# Antibody Fv designs against Chitinophaga ClpS

Target, the ATP-dependent Clp protease adaptor protein ClpS: MDKMYNVHISGYREGKLPFVSLVKLLLKYKNMSLEDARATVDKVWARKPIAVEFTDLNTATEFSKSADEAGLNCIVNEQP

Starting Fv: VH: QVQLLESGAELARPGASVKLSCKASGYTFTDHIMQWVRQRPGQGLEWIGAIYPENGITRYSQKFKGKATLTADTSSSTASMQLSSLASEDSAVYYCARLLGDRDYWGQGTSVTVSS VL: DIQMTQSPSSLSASLGGKVTITCKANQDVLGFLAWYQHKPGKGPRLLIYYASRLRSGISSRFSGSGSGRDYSFSISNLEPEDAATYYCLQTVDIPLTFGGGTKLEIK

Heavy- and light-chain residues carry the prefixes H: and L:, target residues carry none, and numbering is sequential along each chain. All structures and binding effects described here were computed, and none was measured.

The site was largely helical. In the starting design, the heavy chain covered D42, W45, A46 and the loop residues R47 and K48, mostly through CDR-H2. The light chain lay across F19, V20, V23, K24, L34, E35 and R38. Each design was compared with the parent sequence, meaning the best one up to that point.

## 1. H:I33→M/H:A50→R

This pair was predicted to weaken binding greatly. In CDR-H1, H:I33 had packed against D42 and W45, whereas methionine reached only W45. Arginine at H:50, in CDR-H2, still touched W45, but L:I94 lost contact with F19. Longer side chains may have crowded the space around the tryptophan.

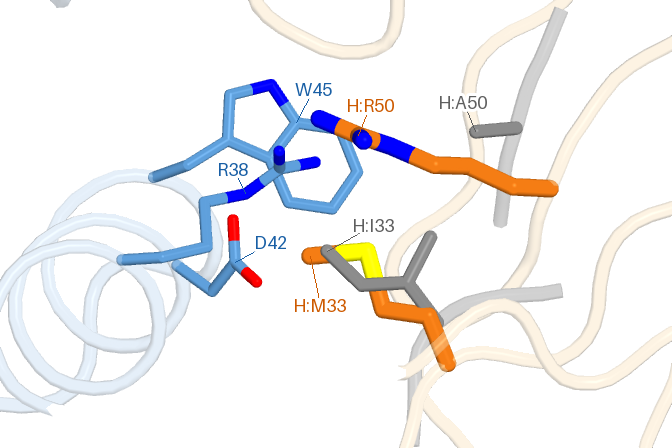
H:I33→M/H:A50→R near R38, D42 and W45, with old side chains gray, new ones orange and target residues blue. Dashes in these pictures mark polar contacts in a single prediction; the description keeps to bonds found in a majority of the models.

## 2. H:L100→Q/L:F32→Y

The edits gave a predicted gain and were carried forward. In CDR-L1, tyrosine kept the phenylalanine's packing against V23, L34 and R38 and added a hydrogen bond to the L34 backbone. That bond is a plausible source of the gain, since neither residue at H:100, in CDR-H3, made steady target contact, but the edits were not tested separately.

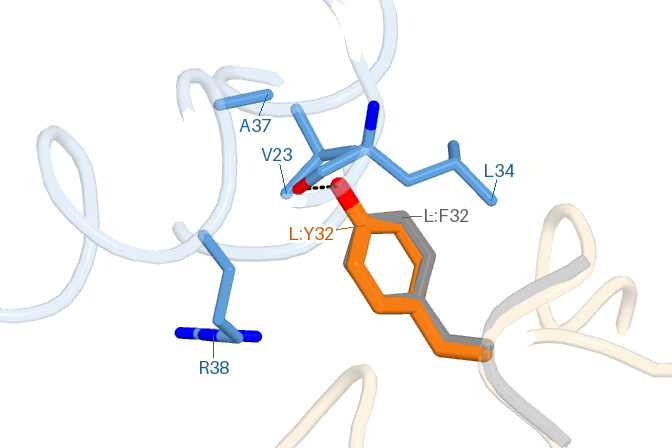
L:F32→Y beside V23, L34, A37 and R38.

## 3. H:I57→Y/L:L30→V

This design ranked lower than the parent sequence. Tyrosine at H:57, in CDR-H2, added W45 to the isoleucine's contacts with A46 and R47, but H:R59 lost its hydrogen bond to the W45 backbone. Valine at L:30, in CDR-L1, kept K24 and gave up V23, while L:D28 gained a salt bridge to K24. The new contacts evidently did not offset the cost.

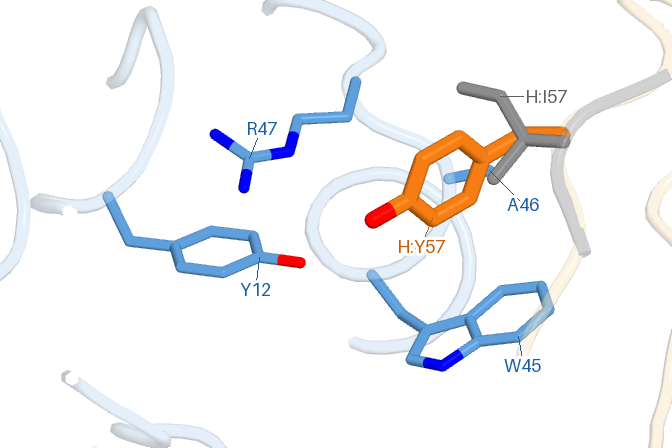
H:I57→Y with Y12, W45, A46 and R47.

## 4. H:N55→L/L:Y32→F

A large predicted loss followed these edits. Leucine could not reproduce the hydrogen bond from H:N55, in CDR-H2, to the A46 backbone and only grazed that residue. Phenylalanine preserved the packing at L:32 but lacked the hydroxyl that bonded to L34. L:I94 gained contact with W45, while H:A50 and H:R59 lost their packing and backbone bond to it, respectively. The result suggested that polar links to the target backbone mattered.

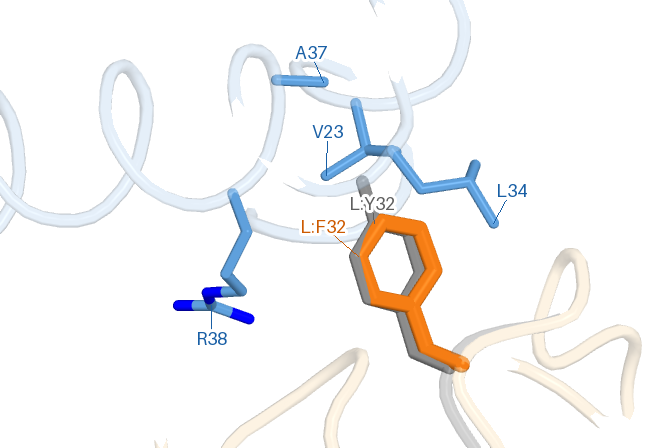
L:Y32→F beside V23, L34, A37 and R38.

## 5. H:Y52→Q/L:Y32→E

The variant was a much poorer predicted binder. H:Y52, in CDR-H2, had packed against A46 and K48 and hydrogen-bonded to K48, while L:Y32 had rested on V23, L34 and R38. The variant could not be placed reliably on the target, so its contacts were unknown. Flexible polar side chains probably could not replace the broad aromatic surfaces.

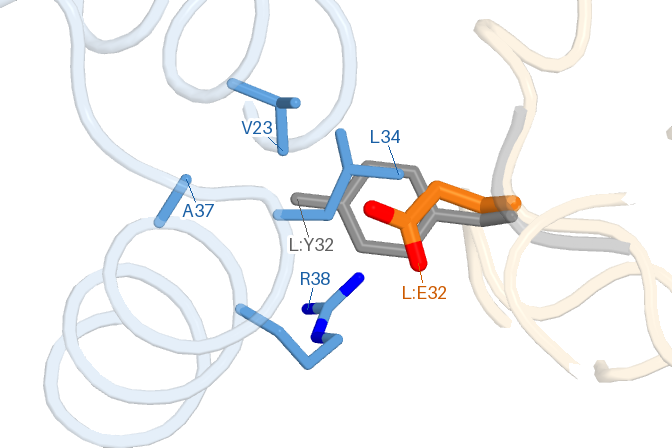
L:Y32→E overlaid on the parent's pose, near V23, L34, A37 and R38.

## 6. H:T58→R/L:T91→I

These edits were predicted to be damaging. Both residues at H:58, in CDR-H2, only brushed W45, and L:91, in CDR-L3, kept its bond to R38, which ran through the binder's backbone. H:R59 again lost its bond to the W45 backbone, but the contacts at the edited positions did not explain the outcome.

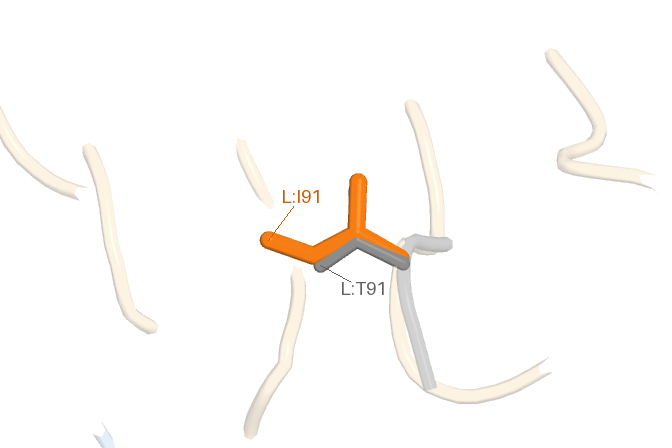
L:T91→I, with no target residue near enough to draw.

## 7. L:D28→G/L:Y50→L

Binding was predicted to weaken with this pair. L:D28, in CDR-L1, had lightly touched V20, and glycine made no steady contact. Leucine at L:50, in CDR-L2, met L34 and E35 as tyrosine had, and L:R53 gained a salt bridge to E35. A smaller packing surface or a more flexible CDR-L1 might have been responsible, though the contacts showed no clear cause.

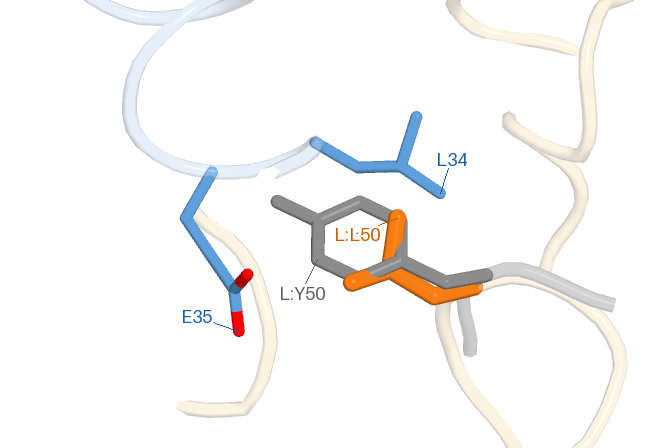
L:Y50→L beside L34 and E35.

## 8. L:L30→K/L:D93→S

This design ranked far lower. L:L30 had packed against V23 and K24, and L:D93, in CDR-L3, against V20. No dependable binding pose emerged for the variant. Adding a lysine near K24 while removing an acid may have made the light chain too positive for a surface bearing K24 and R38.

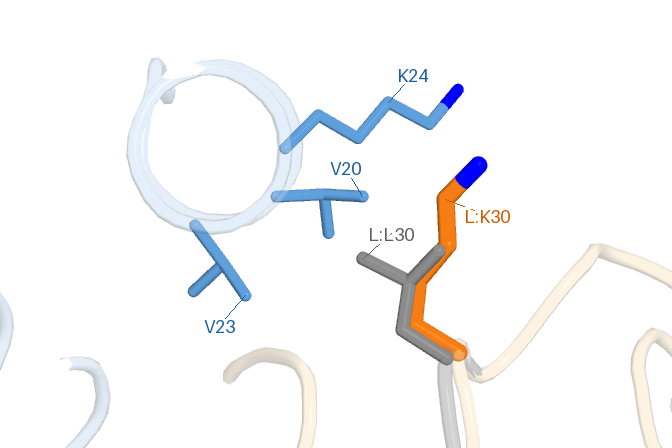
L:L30→K overlaid on the parent's pose, near V20, V23 and K24.

## 9. H:I57→V/L:L30→V

The combination was predicted to strengthen binding and became the parent sequence. H:V57 retained the contacts with A46 and R47. As in design 3, L:V30 kept K24 but not V23, and L:D28 formed a salt bridge with K24. L:I94 also gained contact with W45. Designs 3 and 9 differed only at H:57, so valine was favored over tyrosine there, probably because it fitted without crowding. Which edit produced the gain over the parent remained unresolved.

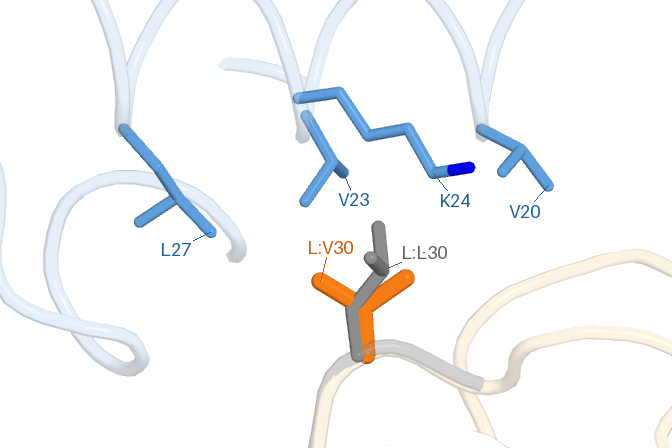
L:L30→V with V20, V23, K24 and L27.

## 10. L:Y32→S/L:Y50→G

These edits produced a large predicted loss. Serine at L:32 kept only the packing on L34, losing V23, R38 and the backbone hydrogen bond. Glycine at L:50 lost E35 and scarcely reached L34, and H:V57 lost R47. Removing both rings probably left the hydrophobic L34 poorly covered.

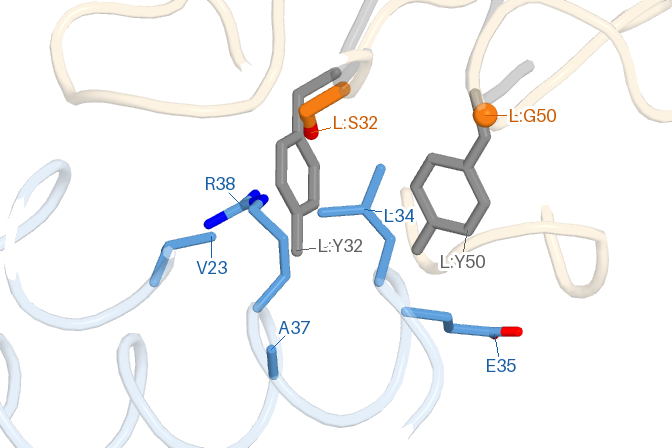
L:Y32→S/L:Y50→G near V23, L34, E35, A37 and R38.

## 11. H:E54→I/L:Y32→R

This pair was predicted to be highly damaging. Isoleucine removed the CDR-H2 acid that paired with K48, and arginine replaced the ring that had packed beside R38. The binding mode became uncertain. Repulsion from R38 was possible, but glutamate and serine at L:32 had also appeared in much poorer predicted binders, making loss of the ring the more general explanation.

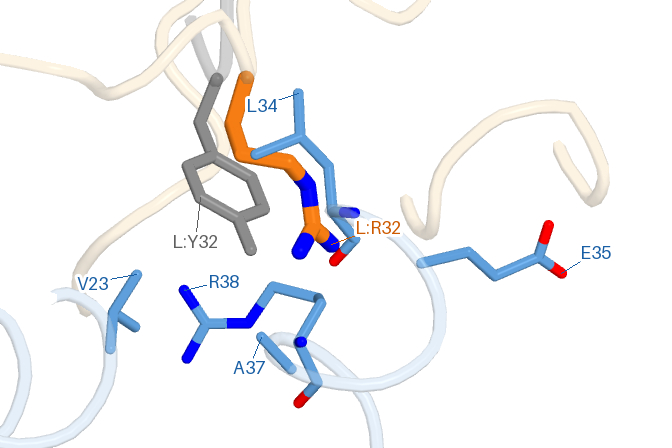
L:Y32→R overlaid on the parent's pose, near V23, L34, E35, A37 and R38.

## 12. H:Y52→R/L:G31→Q

The design ranked far below the parent sequence. H:Y52 had lain against A46 and K48, and L:G31, in CDR-L1, had just touched L34. No reliable complex was obtained. As in design 5, losing the H:52 ring may have been costly, here compounded by a positive charge near R47 and K48. Glutamine may also have fitted poorly in place of glycine.

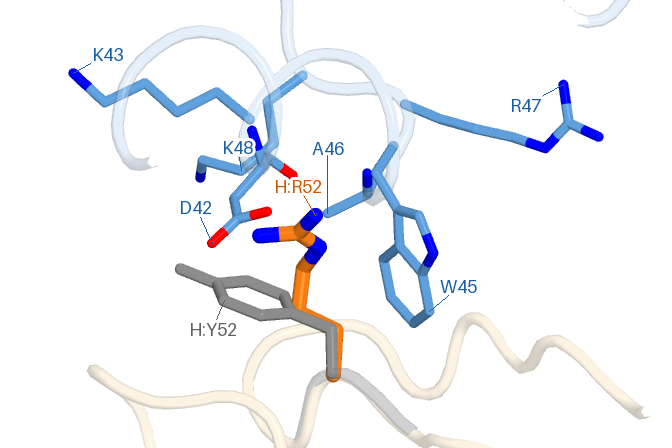
H:Y52→R overlaid on the parent's pose, near D42, K43, W45, A46, R47 and K48.

## 13. H:R103→K/L:P95→A

The edits were predicted to be advantageous and were retained. Neither H:103, in CDR-H3, nor L:95, in CDR-L3, made steady target contact before or after. Elsewhere, H:Y52 and H:V57 gained packing on W45, and H:R59 on L17. H:A50 lost W45, H:V57 lost R47, and H:R59 lost its hydrogen bond to Y12. Any benefit was presumably indirect, perhaps through loop positioning.

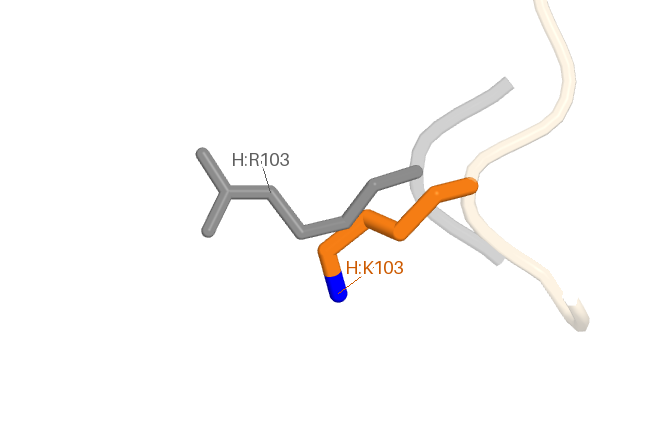
H:R103→K, with no target residue near enough to draw.

## 14. H:I33→T/L:I94→H

This variant was a poorer predicted binder. Histidine at L:94, in CDR-L3, kept F19 and W45, reached V41, and hydrogen-bonded to R38 and D42. However, threonine at H:33 lost D42, as methionine had in design 1. L:V92 lost V23 and took over the backbone bond to R38 from L:D93. The added polar bonds may not have repaid the lost packing and the cost of burying polar groups.

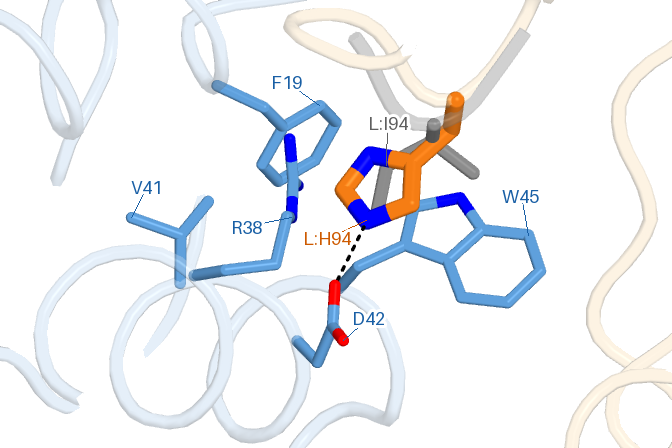
L:I94→H among F19, R38, V41, D42 and W45.

## 15. H:I51→L/L:V30→W

Binding was predicted to weaken sharply with these edits. H:I51, in CDR-H2, had only grazed W45, while L:V30 had packed against K24 and L27. The variant's placement was too uncertain to assign contacts. Tryptophan may have been too bulky against this helix, although an effect of H:L51 on its loop could not be excluded.

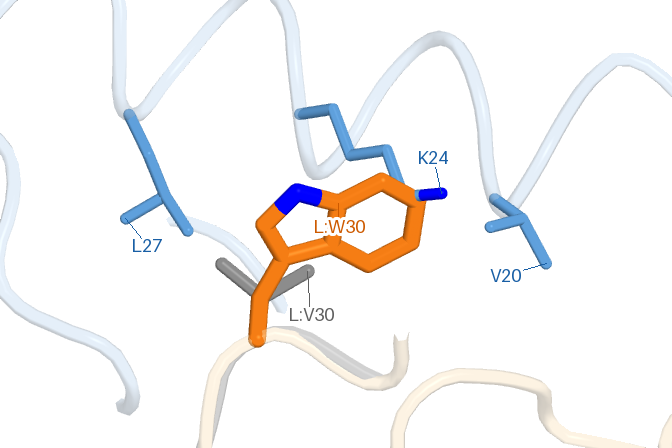
L:V30→W overlaid on the parent's pose, near V20, K24 and L27.

## Final design and requirements of the site

The best sequence was design 13: VH: QVQLLESGAELARPGASVKLSCKASGYTFTDHIMQWVRQRPGQGLEWIGAIYPENGVTRYSQKFKGKATLTADTSSSTASMQLSSLASEDSAVYYCARLQGDKDYWGQGTSVTVSS VL: DIQMTQSPSSLSASLGGKVTITCKANQDVVGYLAWYQHKPGKGPRLLIYYASRLRSGISSRFSGSGSGRDYSFSISNLEPEDAATYYCLQTVDIALTFGGGTKLEIK

It carried H:I57→V/H:L100→Q/H:R103→K/L:L30→V/L:F32→Y/L:P95→A and was a far better predicted binder than the starting design, with a confidently modelled interface.

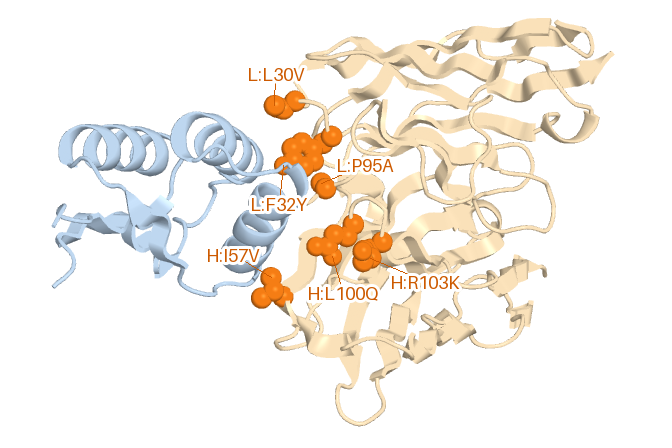
The final complex, with the target pale blue, the binder pale orange and side chains that differ from the start as orange spheres.

Because the edits came in pairs, most single-position preferences remain inferences. On the heavy chain, the predictions favored hydrophobic packing around W45 and A46, supplied by isoleucine at H:33, tyrosine at H:52 and a compact valine at H:57. They also favored an acid at H:54 for K48 and asparagine at H:55 for the A46 backbone.

On the light chain, they favored tyrosine at L:32, covering V23, L34 and R38 and bonding to the L34 backbone, with another tyrosine at L:50 over L34 and E35. A modest aliphatic residue suited L:30, and isoleucine suited L:94 against F19 and W45, while the CDR-L3 backbone engaged R38.

The predictions argued against removing these aromatic rings, adding positive charge near K24, R38 or K48, and placing bulky residues at H:50, H:57 or L:30. Extra hydrogen bonds or salt bridges did not by themselves make a better predicted binder.